Client: How does a nanobody hold on to a site where charged side chains, exposed backbone and greasy groups lie side by side? The target is the protein-arginine-phosphatase of Geobacillus stearothermophilus.

Target sequence: MPYRILFVCTGNTCRSPMAAALLENKQLPGVEVKSAGVFAAEGSEASVHAKMVLKEKGIEAAHRSSQLKKEHIDWATHVLAMTSGHKDMIVERFPEAKDKTFTLKQFVSGTDGDIADPFGGPIEVYRAARDELETLIDRLAEKLQTEQ

Starting nanobody: QVQLQESGGGLVQPGGSLRLSCAASGFTFSKHNMYWVRQAPEKGLEWVSTINYDGDFTYYKDSVKGRFTVSRDNAKNTLYLQMNSLKPEDAAQYYCAKMIHGDDFPHLAEKLSPYRGQGTQVTVSS

Modelled complex:
Amino acid sequence: MPYRILFVCTGNTCRSPMAAALLENKQLPGVEVKSAGVFAAEGSEASVHAKMVLKEKGIEAAHRSSQLKKEHIDWATHVLAMTSGHKDMIVERFPEAKDKTFTLKQFVSGTDGDIADPFGGPIEVYRAARDELETLIDRLAEKLQTEQ
Amino acid sequence: QVQLQESGGGLVQPGGSLRLSCAASGFTFSKHNMYWVRQAPEKGLEWVSTINYDGDFTYYKDSVKGRFTVSRDNAKNTLYLQMNSLKPEDAAQYYCAKMIHGDDFPHLAEKLSPYRGQGTQVTVSS
């Protein structure tokens, strides 16, 4: 079954680009990945710290921010939000997406929780966010492959 | 250079209404997300509402949801905040602001954009 995974945060420059890059780096057959933000500018690069911590893992991905639009919702088989607040915003704007929108933690672990916002923090905070995302993305990848 | 000018504040009784305006110039208004923040005396900035660049998505602080409506007219380069059912706790200086690219919202009230106006005062008293 093909998967089209959409990661969503606010500005699409920190958490969701990192999540997308980590999953894309796994090169899973039948899995396509995008990211967007609920209040993003168009065409911004990922933050410098986000790019740096991905590079520490050998990941260099070009990223340009995108505003979440109906076309992203229609494309996605799964909408994976970084926080419950993002999930609420997505479902309020696009009620038709309710049954395919989850927080990343809820989807892969079944537990409540948010991915902490590293914005404005030093690189160590971004590194912690990357490490948490990597753990969750590893579980997501296993889940997607097992359901083939 | 970015210029934002708020207007429409004033004195109103509890339960009353006001409509704030924010006139924008010096940038391509229709390409930028915008937000409203407020500051009561001796308090920090508080985020109120955000609207995306083409106006098709809005989001509100829980305490104002259902009472306030943010909107924009990109042809007139103007942002609006319709405030209904006003409460004493809504009294504050209200600012509009241009959202900074690359910021990871929703906590922008603590990191007020340097691109904001001088504000307009809303006073709610019986």
């Amino acid at each position: 079954m093909p998967y089209r995974i959409l990661f969503v945060c606010t500005g699409n420059t920190c958490r969701s680009p990192m999540a997308a890059a980590l999953l894309e780096n796994k090169q899973l057959p039948g899995v396509e990945v995008k990211s967007a933000g609920v209040f993003a500018a168009e065409g911004s690069e990922a933050s410098v710290h986000a790019k740096m911590v991905l590079k520490e893992k050998g990941i260099e991905a070009a990223h340009r921010s995108s505003q979440l639009k109906k076309e992203h919702i229609d494309w996605a088989t799964h909408v994976l939000a970084m926080t419950s607040g993002h999930k609420d915003m997505i479902v309020e704007r696009f009620p038709e997406a309710k049954d395919k929108t989850f927080t990343l933690k809820q989807f892969v672990s079944g537990t409540d929780g948010d991915i902490a916002d590293p914005f404005g923090g030093p690189i160590e905070v971004y590194r912690a966010a990357r490490d948490e995302l990597e753990t969750l993305i590893d579980r997501l990848a296993e889940k997607l492959q097992t359901e083939q | 250079q970015v210029q934002l000018q708020e207007s429409g504040g004033g004195l109103v009784q509890p339960g009353g209404s006001l409509r704030l305006s924010c006139a924008a110039s010096g940038f391509t208004f229709s390409k930028h997300n915008m937000y409203w923040v407020r500051q009561a005396p001796e308090k920090g900035l508080e985020w109120v509402s955000t609207i995306n660049y083409d106006g098709d998505f809005t989001y509100y602080k829980d305490s104002v949801k259902g009472r306030f409506t943010v909107s924009r007219d990109n042809a007139k380069n103007t942002l609006y905040l319709q405030m209904n059912s006003l409460k004493p706790e809504d009294a504050a200086q209200y600012y509009c602001a241009k959202m900074i690219h690359g910021d990871d919202f929703p906590h922008l009230a603590e990191k007020l954009s340097p691109y904001r106006g001088q504000g307009t005062q809303v006073t709610v008293s019986s």

Consultant: It has to cover nonpolar surface while giving partners to the polar groups it takes out of water. At the start, its CDR2 lies against target Phe39, Lys69, Met89 and Arg93, and its CDR3 reaches target Thr10, Arg15 and Asp117, with each chain numbered sequentially. Every structure and binding effect here is computed by a prediction model, not measured.

Client: What does D54W do? Binder Asp54, in CDR2, forms a salt bridge with target Lys69.

Consultant: Predicted binding is weaker, and the variant cannot be placed reliably on the target. Trading a charge partner for a bulky neutral ring is a plausible cause. The starting design remains the current lead.

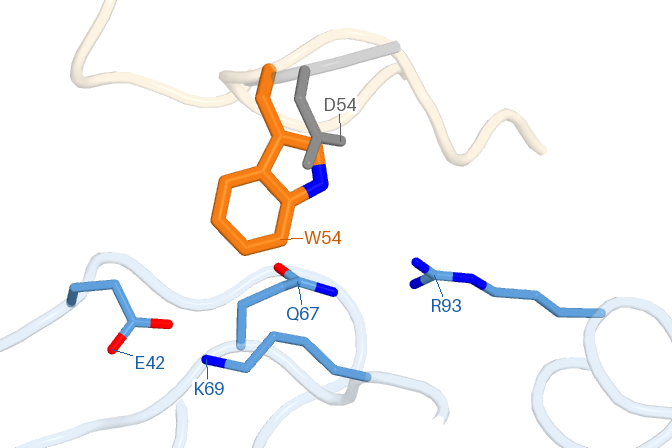
D54W near target Glu42, Gln67, Lys69 and Arg93, with the old side chain gray, the new one orange and target residues blue. Dashes in these pictures mark polar contacts in a single prediction; the text counts only contacts that most of the models share.

Client: And F105L, in CDR3, where the phenylalanine rests against target Thr10?

Consultant: This variant is superior by the score and becomes the current lead. Leu105 lies against target Phe39 and Met89 instead. Binder Asp104 gains hydrogen bonds to target Thr10 and His86, and binder Asn33 bonds to the target's Phe39 backbone. The smaller side chain may let the loop settle onto the hydrophobic patch.

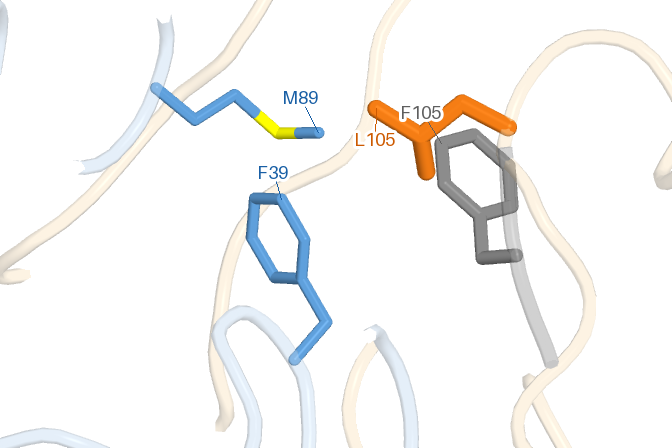
F105L with target Phe39 and Met89, the old binder laid onto the new pose.

Client: Gly102 in CDR3 only grazes target Thr10, Gly11, Thr13 and Asp117. What about G102F?

Consultant: It is predicted to destabilize the complex. The ring finds little to touch. Binder Asp103 gains contact with target Cys9 and Thr10, but binder Asp104 loses its new hydrogen bonds and binder Asp56 its salt bridge to target Arg93. The added bulk probably displaces the loop, so glycine stays.

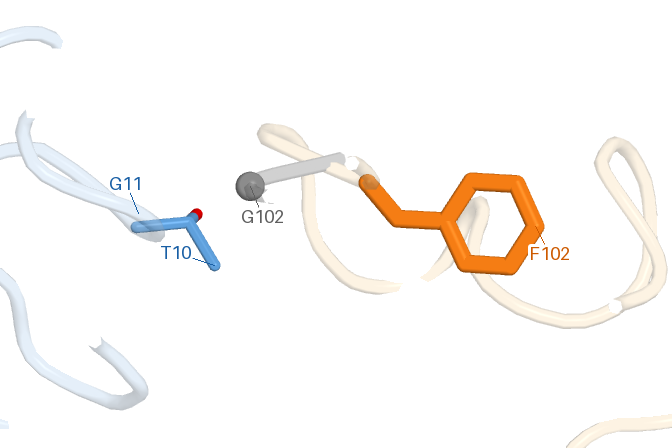
G102F beside target Thr10 and Gly11.

Client: How does F57W fare? That CDR2 phenylalanine leans on target Phe39 and Arg93.

Consultant: Predicted binding is far weaker, and the mutation is dropped. No dependable arrangement of the complex emerges, so contacts cannot explain the loss. Perhaps the larger ring does not fit as this binder sits.

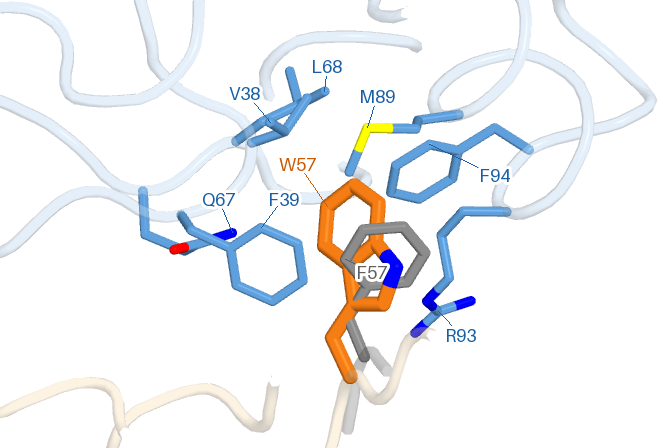
F57W among target Val38, Phe39, Leu68, Met89, Arg93 and Phe94.

Client: What about H101G, removing a CDR3 histidine that just brushes target Phe119?

Consultant: Predicted binding is essentially unchanged, and the current lead stands. Glycine only skims target Gly11 and Phe119. Elsewhere, gains such as a hydrogen bond from binder Tyr53 to target Lys69 accompany the loss of binder Lys65's salt bridge to target Glu92. The histidine seems to contribute little in this design.

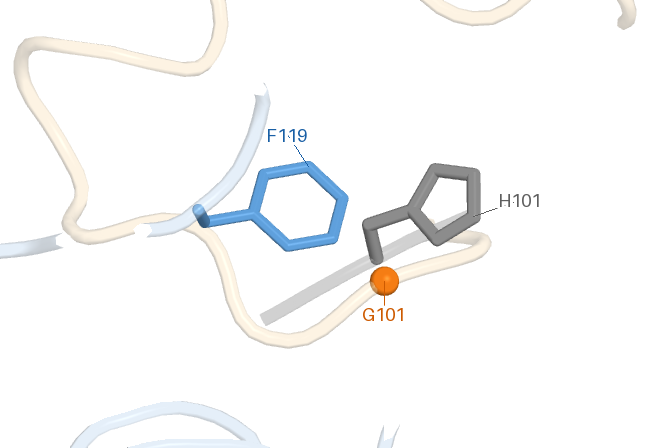
H101G next to target Phe119.

Client: Asn52 in CDR2 sits against target Phe39. What happens with N52Y?

Consultant: The variant is far inferior by the score, with no trustworthy bound structure. An aromatic neighbor can suit phenylalanine, but it needs room, and this position probably has too little. Asn52 is retained.

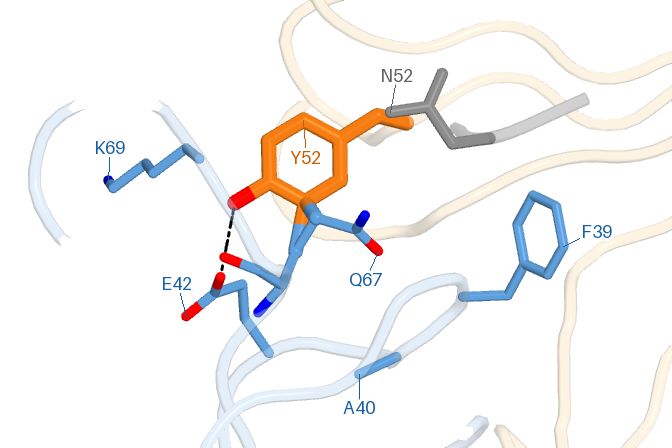
N52Y with target Phe39, Ala40, Glu42, Gln67 and Lys69.

Client: Take N33P/F57W/I100V. Asn33 in CDR1 touches target Phe39 and hydrogen-bonds to its backbone, binder Phe57 contacts target Phe39 and Arg93, and Ile100 in CDR3 has no lasting partner.

Consultant: Together they are predicted to stabilize the complex, and all join F105L in the current lead. Pro33 lies along target Phe39, Ala40 and Ala41. Trp57 nestles among target Val38, Phe39, Leu68, Met89, Arg93 and Phe94, while Val100 makes no persistent contact. Binder Lys31 now pairs backbone to backbone with target Glu42, though binder Asp56 loses its salt bridge to target Arg93.

Since F57W alone fares so poorly, its effect evidently depends on its companions. Proline may seat CDR1 in a way that lets the indole fit, but this variant cannot apportion the credit.

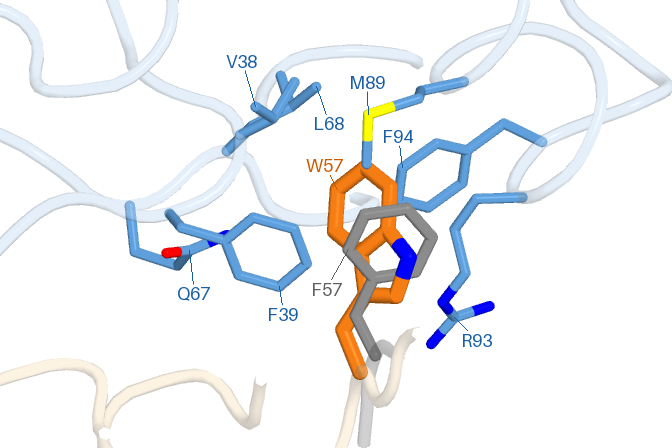
F57W, part of N33P/F57W/I100V, among target Val38, Phe39, Leu68, Met89, Arg93 and Phe94.

Client: And Y59M? This CDR2 tyrosine covers target Phe39 and Met89.

Consultant: The two designs are about level by the score, so tyrosine stays. Methionine touches the same residues, suggesting that nonpolar coverage matters more here than the ring or hydroxyl. CDR3 also exchanges some contacts, with no clear net effect.

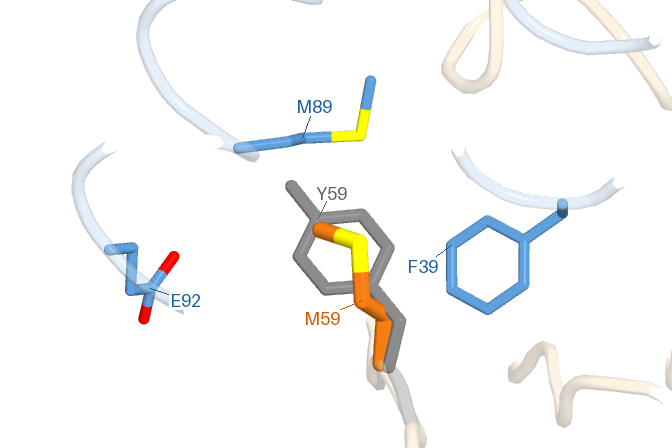
Y59M beside target Phe39, Met89 and Glu92.

Client: Tyr53, also in CDR2, lies against target Glu42, Gln67 and Lys69. What does Y53F do?

Consultant: It leaves predicted binding about the same and is not carried forward. Phenylalanine keeps those neighbors, alongside some shifts in CDR3 contacts. The ring apparently does the work, since even polar side chains offer carbon surface to rest on.

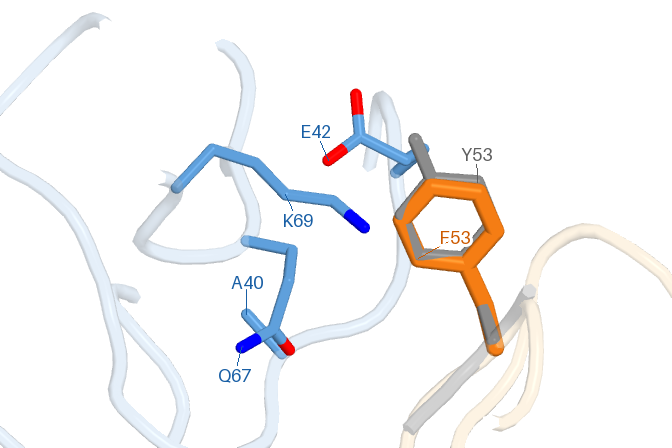
Y53F with target Ala40, Glu42, Gln67 and Lys69.

Client: What about D54Y, at the binder aspartate paired with target Lys69?

Consultant: Predicted binding is reduced, so aspartate remains. Tyrosine touches target Gln67 and hydrogen-bonds to Lys69, but that lysine loses its salt bridges to both binder Asp54 and Asp56. Binder Asp103 also loses its bridge to target Arg15. Taken with D54W, this suggests that a neutral aromatic is a poor substitute for a small acid here.

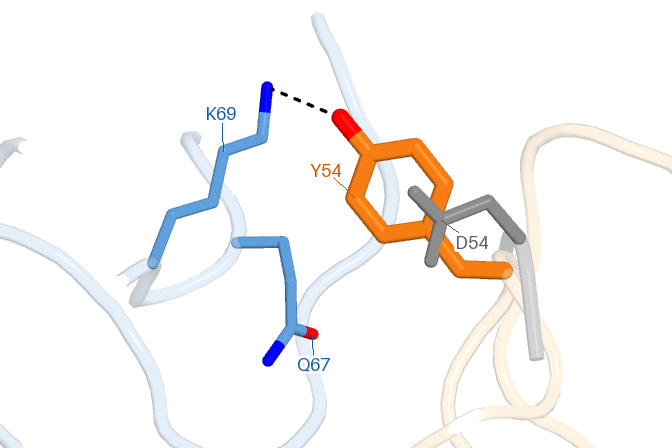
D54Y beside target Gln67 and Lys69.

Client: How about H107S/K111H/L112A? None of these CDR3 residues is in consistent contact with the target.

Consultant: Predicted binding is practically unchanged, and the current lead is kept. The replacements do not engage the target either, and other contacts show both gains and losses. This stretch appears tolerant because it lies outside the interface.

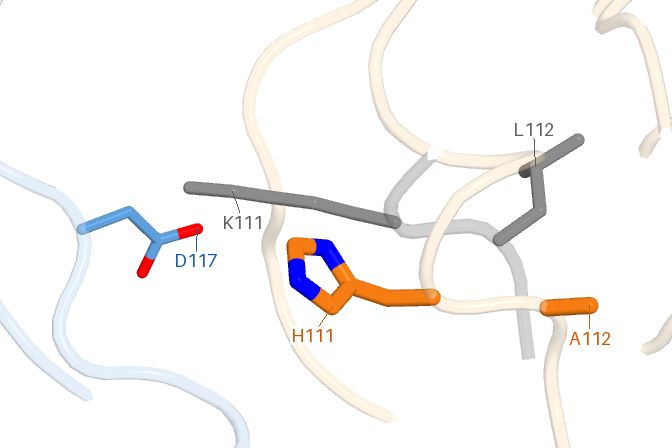
K111H and L112A, from H107S/K111H/L112A, with target Asp117.

Client: And H101G/H107S/L112A? In the current lead, His101 rests on target Phe119, while the other two have no regular partner.

Consultant: This one is probably inferior by the score, and it is not adopted. Gly101 makes only glancing contact, and binder Asp103 loses its hold on target Cys9, Gly11 and Cys14 while gaining Phe119. Glycine may loosen the loop now that the histidine has a real contact to lose, unlike in the earlier H101G variant. The combination leaves that uncertain.

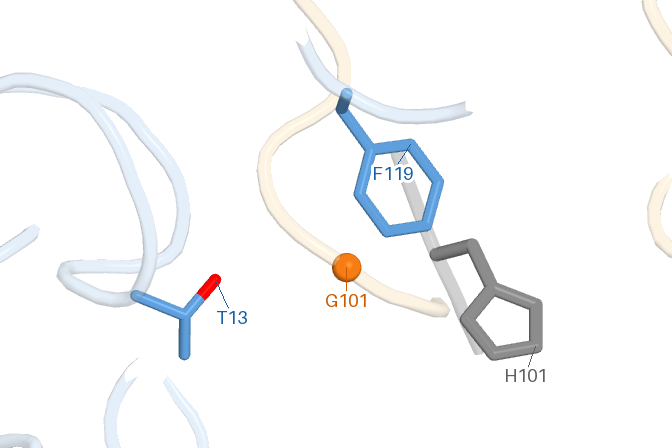
H101G, from H101G/H107S/L112A, near target Thr13 and Phe119.

Client: What does W57E do? The binder's tryptophan is surrounded by target Val38, Phe39, Leu68, Met89, Arg93 and Phe94.

Consultant: It is predicted to destabilize the complex greatly, and no reliable placement is found. Glutamate could in principle pair with the arginine, but the surroundings are mostly nonpolar. Losing the broad ring and putting a charge there are both likely to be costly. Trp57 stays.

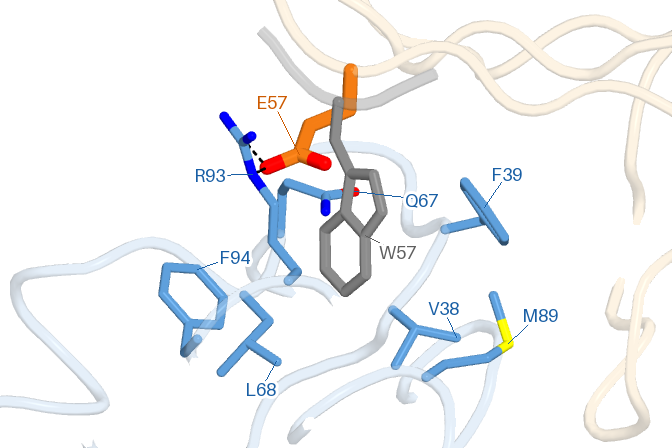
W57E among target Val38, Phe39, Leu68, Met89, Arg93 and Phe94.

Client: P33N restores the original CDR1 residue, where proline touches target Phe39, Ala40 and Ala41. What follows?

Consultant: Predicted binding is much weaker. Asparagine regains its hydrogen bond to the target's Phe39 backbone, but binder Lys31, His32 and Asn52 lose their contacts with target Glu42, Ala41 and Gln67, respectively. This isolates Pro33 as important in the current lead, which keeps it. Its rigid ring likely shapes CDR1 to follow the target loop.

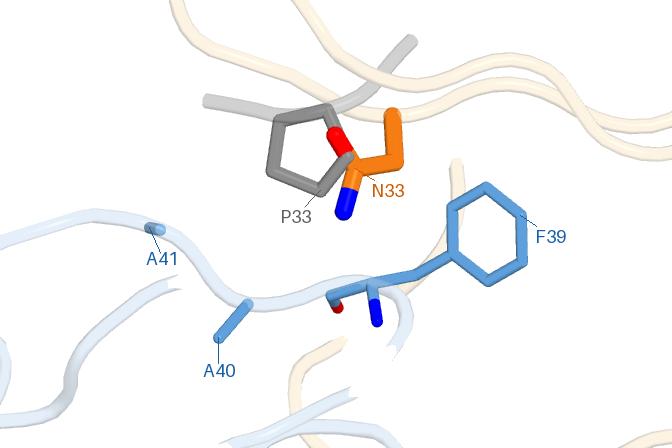
P33N beside target Phe39, Ala40 and Ala41.

Client: And D104Q? Asp104 in CDR3 forms a salt bridge with target Arg15, hydrogen-bonds through its backbone to target Thr10 and Asp117, and lies against that aspartate.

Consultant: Predicted binding is improved, making this the current lead. Gln104 keeps only the backbone hydrogen bond to target Thr10. Relief of repulsion from target Asp117 probably outweighs the lost contacts, especially as binder Asp103 still pairs with target Arg15.

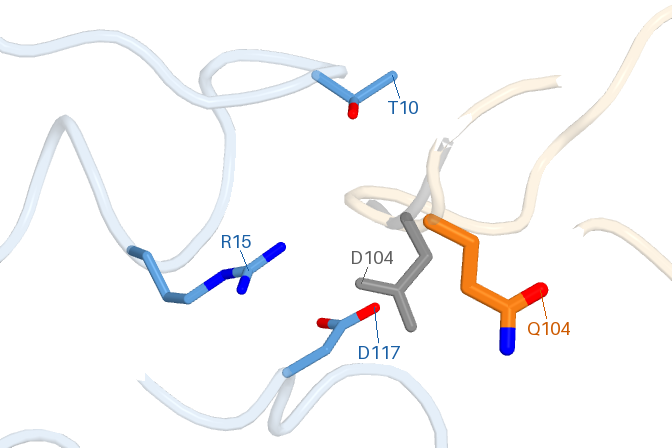
D104Q with target Thr10, Arg15 and Asp117.

Client: Which design comes out best overall?

Consultant: The one carrying N33P/F57W/I100V/D104Q/F105L. It is far superior to the start by the score, and its interface is predicted with confidence.

Final sequence: QVQLQESGGGLVQPGGSLRLSCAASGFTFSKHPMYWVRQAPEKGLEWVSTINYDGDWTYYKDSVKGRFTVSRDNAKNTLYLQMNSLKPEDAAQYYCAKMVHGDQLPHLAEKLSPYRGQGTQVTVSS

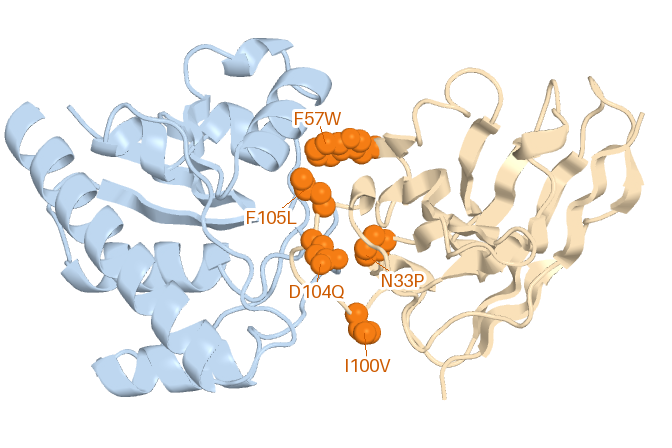
The whole final complex, with the target pale blue, the binder pale orange and side chains that differ from the start as orange spheres.

Client: So what does this target want from a binder?

Consultant: The predictions favor close nonpolar cover around target Phe39 and Met89. On the binder, that means tryptophan at 57 accompanied by proline at 33, leucine over phenylalanine at 105, and tyrosine or methionine at 59. In the final model, binder Pro106 shares that patch, while Leu105 has moved to target Gly85 and His86. Either tyrosine or phenylalanine serves at binder position 53.

Around this core, they favor matched charges: binder Asp54 and Asp56 face target Lys69, and binder Asp103 faces target Arg15, with a neutral amide at 104 in place of an acid near target Asp117. Binder positions 107, 111 and 112 look tolerant. The predictions argue against bulky rings at binder positions 52, 54 and 102, an acid at 57, and asparagine at 33 alongside Trp57.